The starting design is an antibody Fv modelled against a nuclear transport factor 2 family protein from Aliidiomarina. Nothing here has been measured: every structure and every effect on binding is computed.

Target: MRKVLGTLFFVIAISSHAYADTPDSAGAKAAVDHFLYGASINDAQIHGAFWADDLTYTSSRGTRFGRAELMSGMQGTTPIAEDQVTTWFSAEDVELKTYGETVIVNFTLISKNTDGDVIGRHYNSGVLVFRDNRWQAVNWNATAAAN

Starting design: VH: QVQLQQSDAELVKPGASVKISCKASGYTSTSKEIHWAKQKPEQGLEWIGYIKLKTGGTKYNEKFKGKATLTADKSSSTAYMQLNSLTSEDSAVYFCKRSNFKHWGQGTTLTVSS VL: DIQMTQSPASLSVSVGETVTITCRASENINDQLAWYQQKQGKSPQLLVYAASSLADGVPSRFSGSGSGTQYSLKINSLQSEDFGSYYCQHYLLLPLTFGGGTRLEIK

Structure prediction before any mutation:
Amino acid sequence: MRKVLGTLFFVIAISSHAYADTPDSAGAKAAVDHFLYGASINDAQIHGAFWADDLTYTSSRGTRFGRAELMSGMQGTTPIAEDQVTTWFSAEDVELKTYGETVIVNFTLISKNTDGDVIGRHYNSGVLVFRDNRWQAVNWNATAAAN
Amino acid sequence: QVQLQQSDAELVKPGASVKISCKASGYTSTSKEIHWAKQKPEQGLEWIGYIKLKTGGTKYNEKFKGKATLTADKSSSTAYMQLNSLTSEDSAVYFCKRSNFKHWGQGTTLTVSS
Amino acid sequence: DIQMTQSPASLSVSVGETVTITCRASENINDQLAWYQQKQGKSPQLLVYAASSLADGVPSRFSGSGSGTQYSLKINSLQSEDFGSYYCQHYLLLPLTFGGGTRLEIK
């Protein structure tokens, strides 16, 4: 912060920052976390904001589709009140590889019931690009974890 | 190992009330929801609601509000379901279960005989 | 509430045959679907969760599939111990609802 007459510690200017809107790996991780919250409450706006218009999605069932097909199942939905949610999604073992305005993300998608029991695991791999002042997913794969 | 032990079968008259118990035992470290379901031979399974053993918090299927009342005894890890104003439509097998899909009680048969 | 439409209501098949039971949800349930087997006089037992994940100890002749609103349970090489009733259940949100069930009889 100030070195003038100061003795030992420097105080760096206090920071106020929004990680989700920054073109770095912290912003990309924040975008993933927000997406998983939106998925947990079945919020079509949060869910849809994560996907790029040019998305390619490959499902754990071996199907492949784009954003329009992915989002068609959510037409007319409303968010689930949090006390009605039965399954919460989170990311564990998150790894991010940054290549300029592109991030490759890998994580284990953890599904938990309201008692905290793990009821599902899926390996997720995706490509995010920083575009239109936000991180967007342009490629996504999900595979059920092997037992 | 999680186990859910339900109280014995009941034979009751119309208009009475009954209280069915579900005692939870076994290995776990978190607060537990105990869910209840009704099964009639021709209608299959219906979800009634749940109670959280730790807090006493409940949620009900709207179809069963006023019919079923869920309570719990935290110290004994026992959930209770009271069914009021019984009619023949309440004759069924009632199950308690955990929210994890795997652990069901053995069922309690209720017969309401006029 | 989400309606779960299960078919067929009953089925008579021989040991060794392949059986498919279907379940349609009235709206997208995001693979949050379980399948249960119930023997007469017993409680339901979990076969499949998350639409396609086989529960521990369930024989590999059972498999779940589907997505969105359309789901199936398949039993390959039916065994005599497989007769009973089968139910689907969604768990996207409260209230939880079940399919109407399928009674599987062995000829």
């Amino acid at each position: 912060m100030r070195k003038v007459l100061g003795t030992l510690f420097f105080v760096i200017a206090i920071s106020s920052h929004a990680y989700a809107d920054t073109p770095d790996s912290a912003g990309a991780k924040a975008a993933v976390d927000h997406f998983l919250y939106g998925a947990s409450i079945n919020d079509a706006q949060i869910h849809g904001a994560f996907w790029a218009d040019d998305l390619t999605y490959t499902s754990s069932r071996g199907t492949r589709f784009g954003r329009a097909e992915l989002m068609s199942g959510m037409q007319g939905t409303t968010p689930i009140a949090e006390d009605q949610v039965t399954t919460w999604f989170s990311a564990e073992d998150v790894e991010l590889k940054t290549y300029g305005e592109t991030v490759i993300v890998n994580f284990t998608l953890i599904s938990k019931n309201t008692d905290g029991d793990v009821i599902g695991r899926h390996y997720n791999s995706g490509v995010l690009v920083f575009r239109d002042n936000r991180w967007q997913a342009v490629n996504w794969n999900a595979t059920a974890a092997a037992n | 190992q999680v186990q859910l032990q339900q109280s014995d079968a009941e034979l009751v008259k119309p208009g009475a009330s009954v209280k069915i118990s579900c005692k939870a035992s076994g290995y776990t470290s978190t607060s537990k929801e105990i869910h209840w379901a009704k099964q009639k031979p021709e209608q299959g399974l219906e979800w009634i609601g749940y109670i959280k053993l730790k807090t006493g918090g409940t949620k009900y299927n709207e179809k069963f509000k006023g019919k079923a009342t869920l309570t719990a005894d935290k110290s004994s890890s026992t959930a209770y379901m009271q069914l009021n104003s019984l009619t023949s439509e309440d004759s069924a097998v009632y199950f308690c279960k955990r929210s994890n899909f795997k652990h069901w009680g053995q069922g309690t048969t209720l017969t309401v005989s006029s | 509430d989400i309606q779960m439409t299960q078919s067929p209501a009953s089925l008579s098949v021989s040991v060794g045959e392949t059986v498919t039971i279907t379940c349609r949800a009235s709206e997208n349930i995001n693979d949050q679907l379980a399948w249960y087997q119930q023997k007469q006089g017993k409680s339901p037992q979990l076969l499949v969760y998350a639409a396609s994940s086989l529960a521990d100890g369930v024989p590999s002749r059972f498999s779940g599939s589907g997505s969105g609103t359309q789901y199936s349970l398949k039993i390959n090489s039916l065994q005599s111990e497989d007769f009973g009733s089968y139910y689907c259940q969604h768990y996207l949100l409260l209230p939880l609802t079940f399919g109407g069930g399928t009674r599987l009889e062995i000829k």

Binder residues are marked VH or VL and numbered sequentially along each chain, not by an antibody scheme; unmarked residues are the target's. VH meets the loop from N113 to D117 and the strand residue I119. VL lays its CDR-L3 along I80, Q84 and T86, while its CDR-L1 reaches R61 and T87. This is our first working design.

## Step 1: VH 50 and VL 91

Does VH Y50F + VL Y91G affect binding? VH Y50, in CDR-H2, has no stable target contact, while VL Y91, in CDR-L3, hydrogen-bonds to T86 through its backbone.

It seems to: predicted binding weakens greatly, and no reliable pose emerges. Glycine removes a ring and loosens the backbone, which may unsettle CDR-L3, but either swap could be responsible.

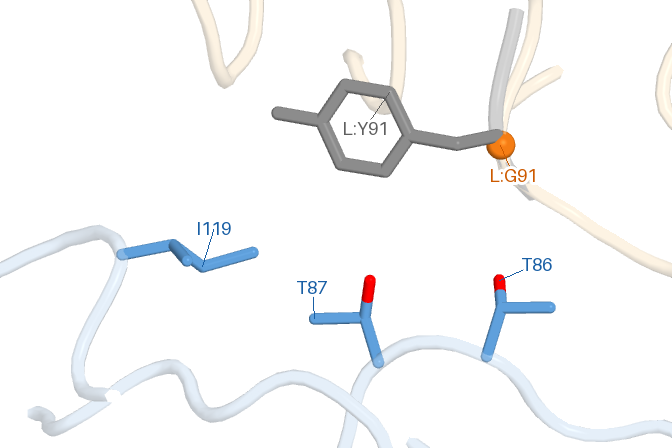
VL Y91G near T86, T87 and I119, with the old side chain gray, the new one orange and the target's residues blue. Each close-up shows one of several predicted models, with close polar atoms joined by dashes; the text follows the consensus of the predictions, so the two can differ.

## Step 2: VH 99

Would VH S99K improve our design? This CDR-H3 serine hydrogen-bonds to N113 and D115.

No, it is a large predicted setback, again without a trustworthy pose. Lysine might seem a natural partner for D115, but is probably too long for the serine's place.

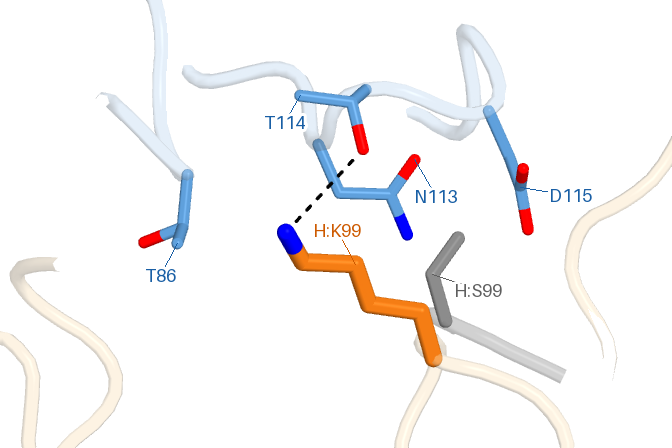
VH S99K beside T86, N113, T114 and D115.

## Step 3: VH 31

Is binding gained or reduced with VH S31R? The serine, in CDR-H1, only grazes D115.

Neither; predicted binding is about unchanged. Arginine also just brushes D115, so the opposite charges yield no salt bridge. We keep the serine.

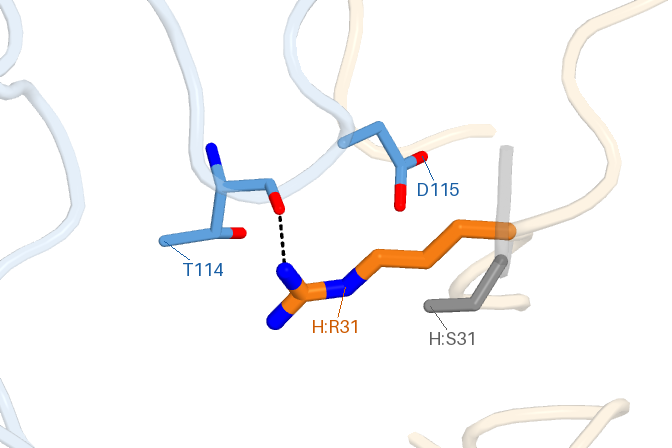
VH S31R near T114 and D115.

## Step 4: VH 32 and VL 51

What does VH K32Y + VL A51Q do to affinity? VH K32, in CDR-H1, rests against D115, and VL A51, in CDR-L2, lightly touches R61.

It has no discernible predicted effect. The tyrosine takes over the packing on D115, and the glutamine finds no lasting partner. Similar contacts may explain the similar result, and neither swap is kept.

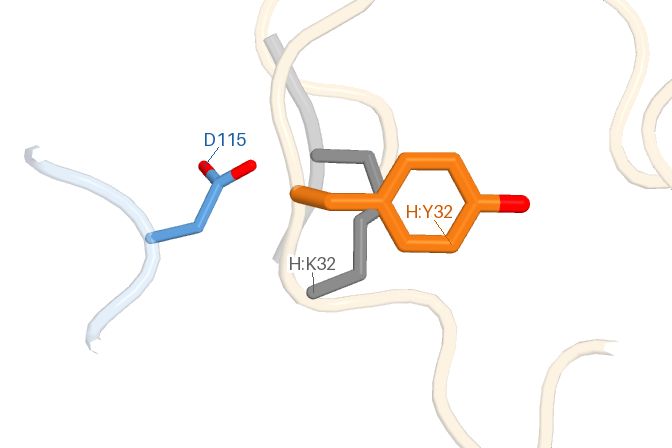
VH K32Y beside D115.

## Step 5: VL 28 and VL 94

How would you rate VL N28Y + VL L94S? VL N28, in CDR-L1, skims G73. VL L94, in CDR-L3, packs against T86 and shares a backbone-to-backbone hydrogen bond with Q84.

Neutral, most likely, in the prediction, so we leave it. The tyrosine spreads over N42, G73, M74 and T77, while the serine loses hold of the target. VL L92 gains a backbone bond to T86, and VH K59 loses its salt bridge with D83. Gains and losses may cancel.

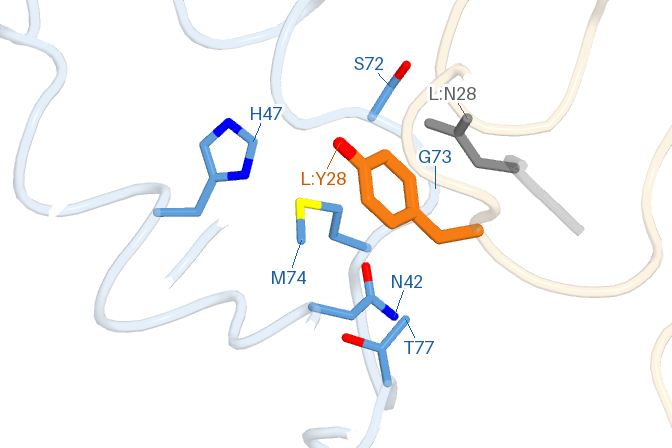
VL N28Y among N42, H47, S72, G73, M74 and T77.

## Step 6: VL 94

Does VL L94W alter binding? We start again from the leucine that lies on T86 and bonds to the backbone of Q84.

It seems to: predicted binding improves greatly, and this becomes the working design. Tryptophan gives up that bond but packs against both Q84 and T86. VH E33 now packs on T114, and VH S99 adds a backbone bond to N113. The changes at VL L92 and VH K59 seen in step 5 recur, so the likelier cause is the broad ring filling space near the T114 loop.

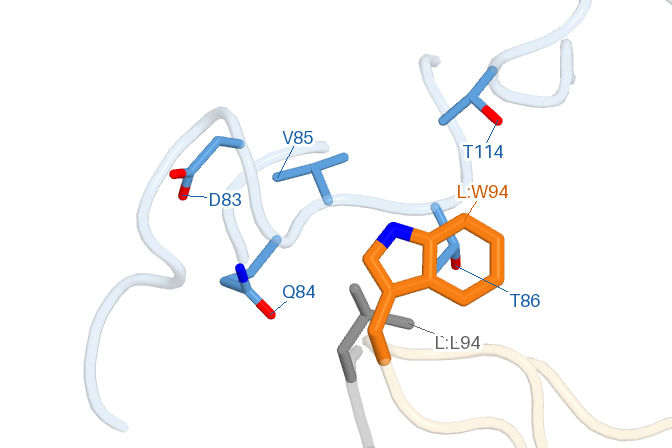
VL L94W with D83, Q84, V85, T86 and T114.

## Step 7: VH 100 and VH 101

Would VH N100W + VH F101Y be an upgrade? In CDR-H3, VH N100 brushes N113, D117 and I119, and VH F101 lies against I119.

No, the model predicts a setback. Both new rings pack on I119, and the tyrosine bonds to its backbone. However, VH S99 loses its backbone bond to N113, and VL Q32 its bond to T87. The added bulk may displace neighbours, though we cannot say which swap does so.

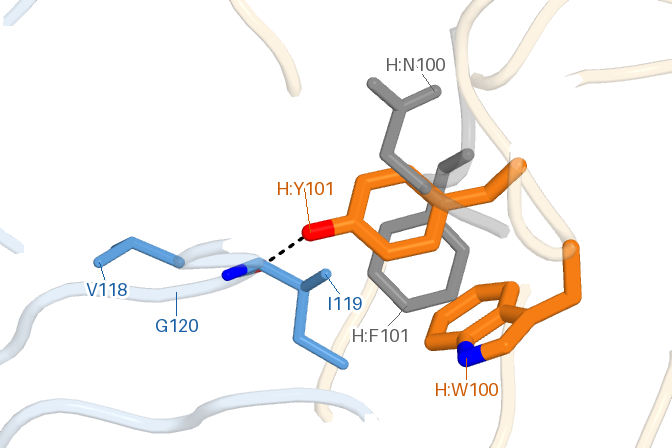
VH N100W + VH F101Y near V118, I119 and G120, with the old binder laid onto the new pose.

## Step 8: VH 33

Do we gain or lose binding with VH E33I? This CDR-H1 glutamate packs against T114 and D115 and hydrogen-bonds to both, using its backbone for D115. It also puts a negative charge near that aspartate.

We lose some, in the prediction. Isoleucine removes the repulsion and keeps the backbone bond and packing at D115, but the T114 contacts go, as does a VH S99 bond to N113. Those contacts apparently outweigh the awkward charge.

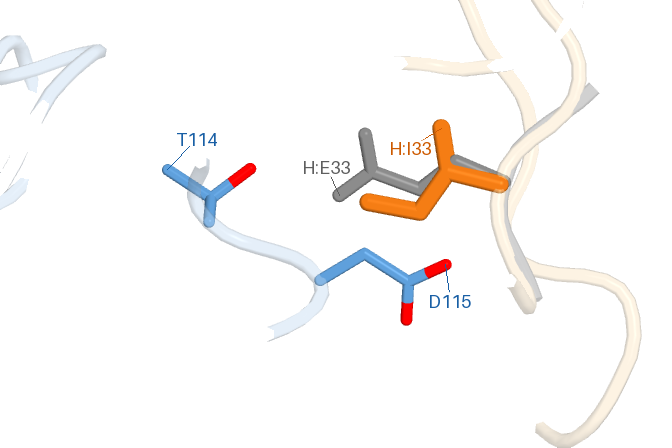
VH E33I beside T114 and D115.

## Step 9: VL 49 and VL 92

How does affinity respond to VL Y49G + VL L92A? The framework residue VL Y49 covers G120. VL L92, in CDR-L3, packs against I80 and bonds to T86 through its backbone.

Predicted affinity falls sharply. Alanine keeps the backbone bond but leaves I80, and glycine merely grazes I119. VH E33 and VH F101 also lose their packing, which new contacts by VH K59 and VL N28 fail to offset. Trimming both side chains probably removes too much buried surface, though their shares are unknown.

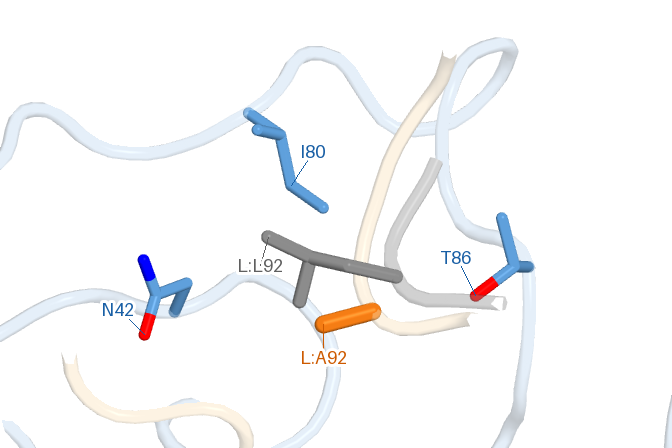
VL L92A near N42, I80 and T86.

## Step 10: VL 94

What is your verdict on VL W94Q? The tryptophan lies across Q84 and T86.

Very harmful, most likely, to predicted binding. Glutamine hardly reaches T86, and VH E33 stops packing on T114. This supports the inference that the site rewards a broad ring over a flexible polar chain.

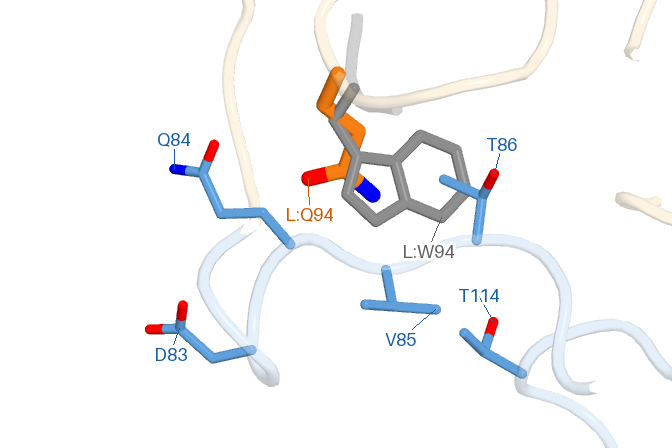
VL W94Q with D83, Q84, V85, T86 and T114.

## Step 11: VL 91

Does VL Y91I matter to binding? The tyrosine's link to the target is its backbone bond with T86.

It seems to: predicted binding weakens greatly. That bond survives, while VL Q32 loses T87 and VL N30 gains a bond to N42. These contacts hardly explain so large a drop; the ring may brace the binder's own loops.

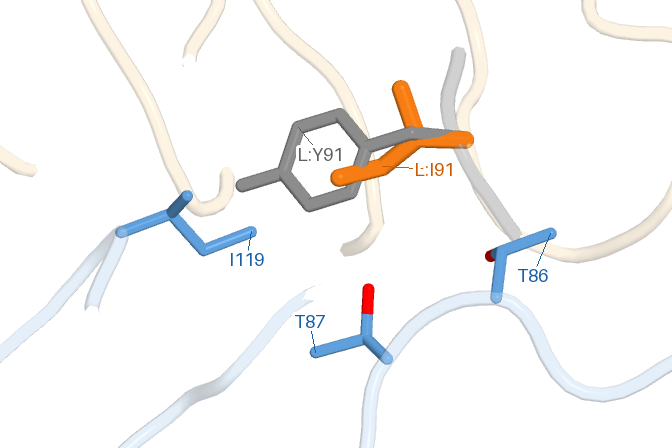
VL Y91I near T86, T87 and I119.

## Step 12: VL 31 and VL 93

Would VL D31N + VL L93F beat the working design? VL D31, in CDR-L1, forms a salt bridge with R61, and VL L93, in CDR-L3, rests on I80.

No, it is a predicted setback. Phenylalanine covers Q84 as well as I80, and VL N30 bonds to N42, but the neutral asparagine lets go of R61. The lost charge pair is a plausible cause, although neither swap is tried alone.

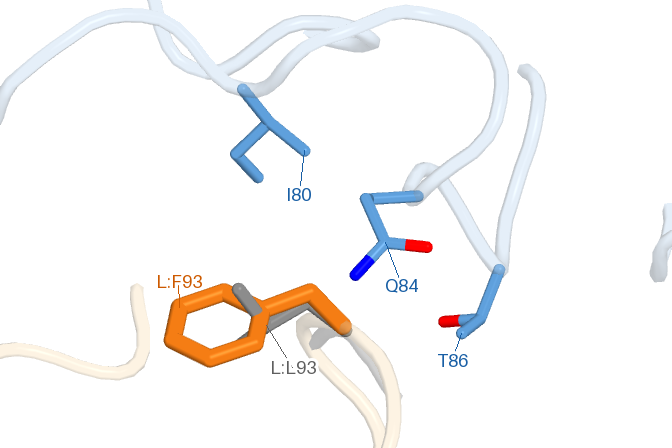
VL L93F beside I80, Q84 and T86.

## Step 13: VH 31 and VL 32

Is binding gained or reduced with VH S31N + VL Q32R? In the working design, VH S31 hydrogen-bonds to D115, and VL Q32, in CDR-L1, to T87.

Gained, the model predicts, and both swaps are carried forward. The asparagine only brushes D115. The arginine bonds to the backbone of the helix residues A39 and S40 and packs against F89, while VL N30 bonds to N42. Arginine's reach and hydrogen-bond donors suit backbone carbonyls, making it the likelier contributor, but its effect is not isolated.

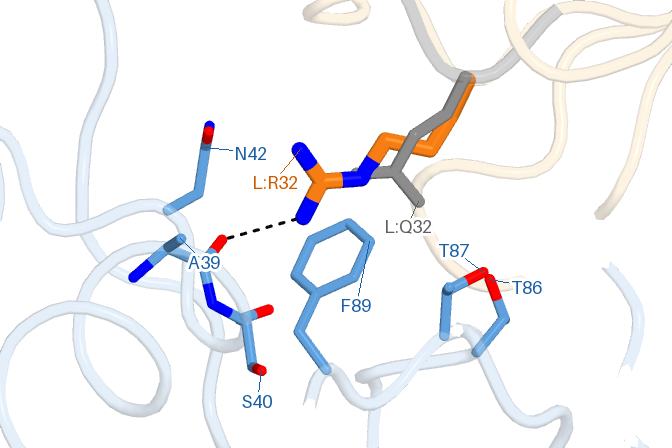
VL Q32R among A39, S40, N42, T86, T87 and F89.

## Step 14: VL 28 and VL 91

What happens to affinity with VL N28A + VL Y91L? VL N28 now bonds to the backbone of G73 and packs on T77, and VL Y91 retains its backbone bond to T86.

Predicted affinity decreases greatly. Alanine makes only glancing contacts, while leucine preserves the T86 bond. Either swap may contribute, but the result fits step 11, where an aliphatic side chain also replaces the ring.

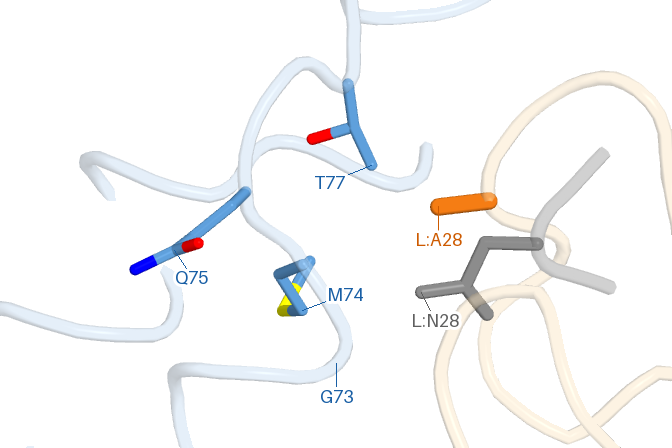
VL N28A near G73, M74, Q75 and T77.

## Step 15: VL 30

How would you rate VL N30T? This CDR-L1 asparagine hydrogen-bonds to N42.

Beneficial, most likely, for predicted binding, and it joins the working design. Threonine still bonds to N42 and also packs against it. Its hydroxyl and methyl group plausibly let one compact side chain do both jobs.

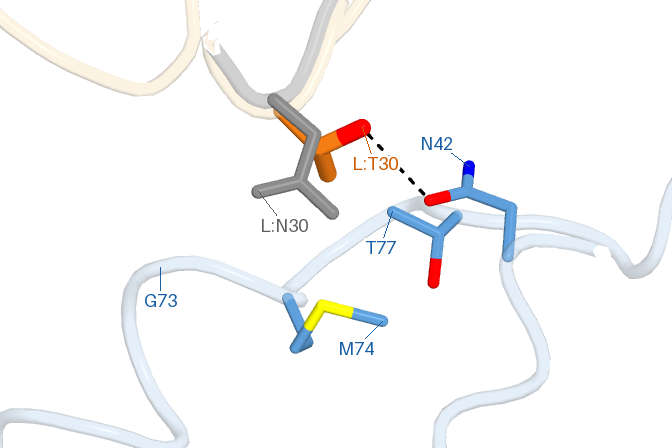
VL N30T with N42, G73, M74 and T77.

## Step 16: VH 98

Does VH R98Q change binding? This CDR-H3 arginine forms a salt bridge with D117.

It doesn't appear to in the prediction, and we keep arginine. Glutamine scarcely touches D117. VH K32 also loses its bridge to D117 and its packing on D115, and VL L92 its bond to T86. In return, VH K32 makes a backbone bond to D115 and VH N100 packs on D117, which may compensate.

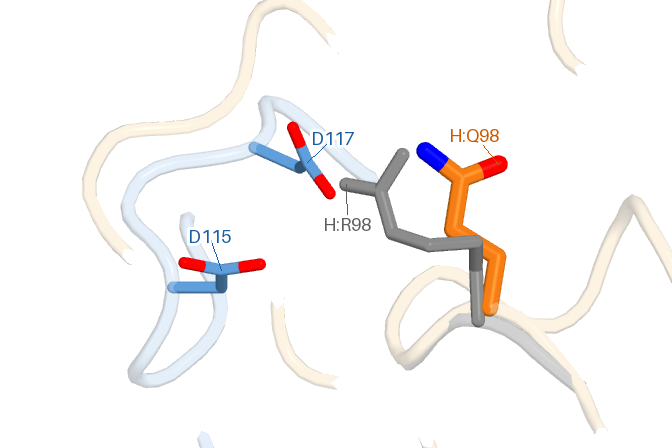
VH R98Q near D115 and D117.

## What does this target want?

The best design carries VH S31N + VL N30T + VL Q32R + VL L94W. It has a confidently modelled interface and is predicted to bind far better than the start.

Final design: VH: QVQLQQSDAELVKPGASVKISCKASGYTSTNKEIHWAKQKPEQGLEWIGYIKLKTGGTKYNEKFKGKATLTADKSSSTAYMQLNSLTSEDSAVYFCKRSNFKHWGQGTTLTVSS VL: DIQMTQSPASLSVSVGETVTITCRASENITDRLAWYQQKQGKSPQLLVYAASSLADGVPSRFSGSGSGTQYSLKINSLQSEDFGSYYCQHYLLWPLTFGGGTRLEIK

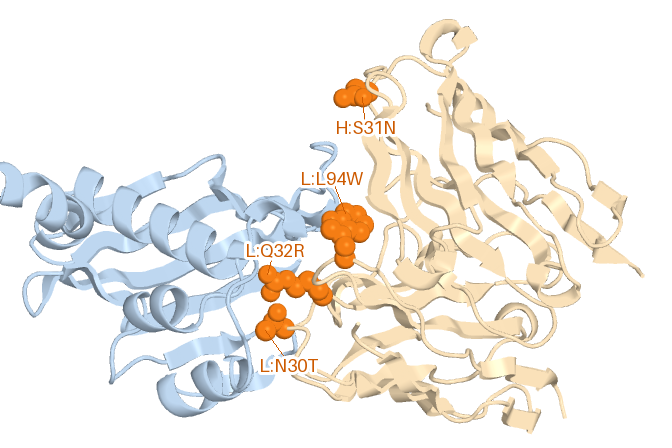
The final complex, with the target pale blue, the binder pale orange and the side chains that differ from the start as orange spheres.

The predictions favor tryptophan at VL 94 over Q84 and T86, tyrosine at VL 91, and threonine at VL 30 against N42. On the N113 to D115 loop, they favor a small hydrogen-bonding serine at VH 99 and glutamate at VH 33, despite the nearby like charge.

With less certainty, because the swaps come in pairs, they favor arginine at VL 32 reaching A39, S40 and F89, an acid at VL 31 facing R61, and substantial side chains at VL 49 and VL 92 covering G120 and I80. VH 31 seems tolerant, and the salt bridges to D117 appear dispensable.

They argue against removing the rings at VL 91 or VL 94, placing lysine at VH 99, or enlarging VH 100 and VH 101 together. Overall, the modelled interface rewards close packing and well-placed hydrogen bonds more reliably than charge matching alone.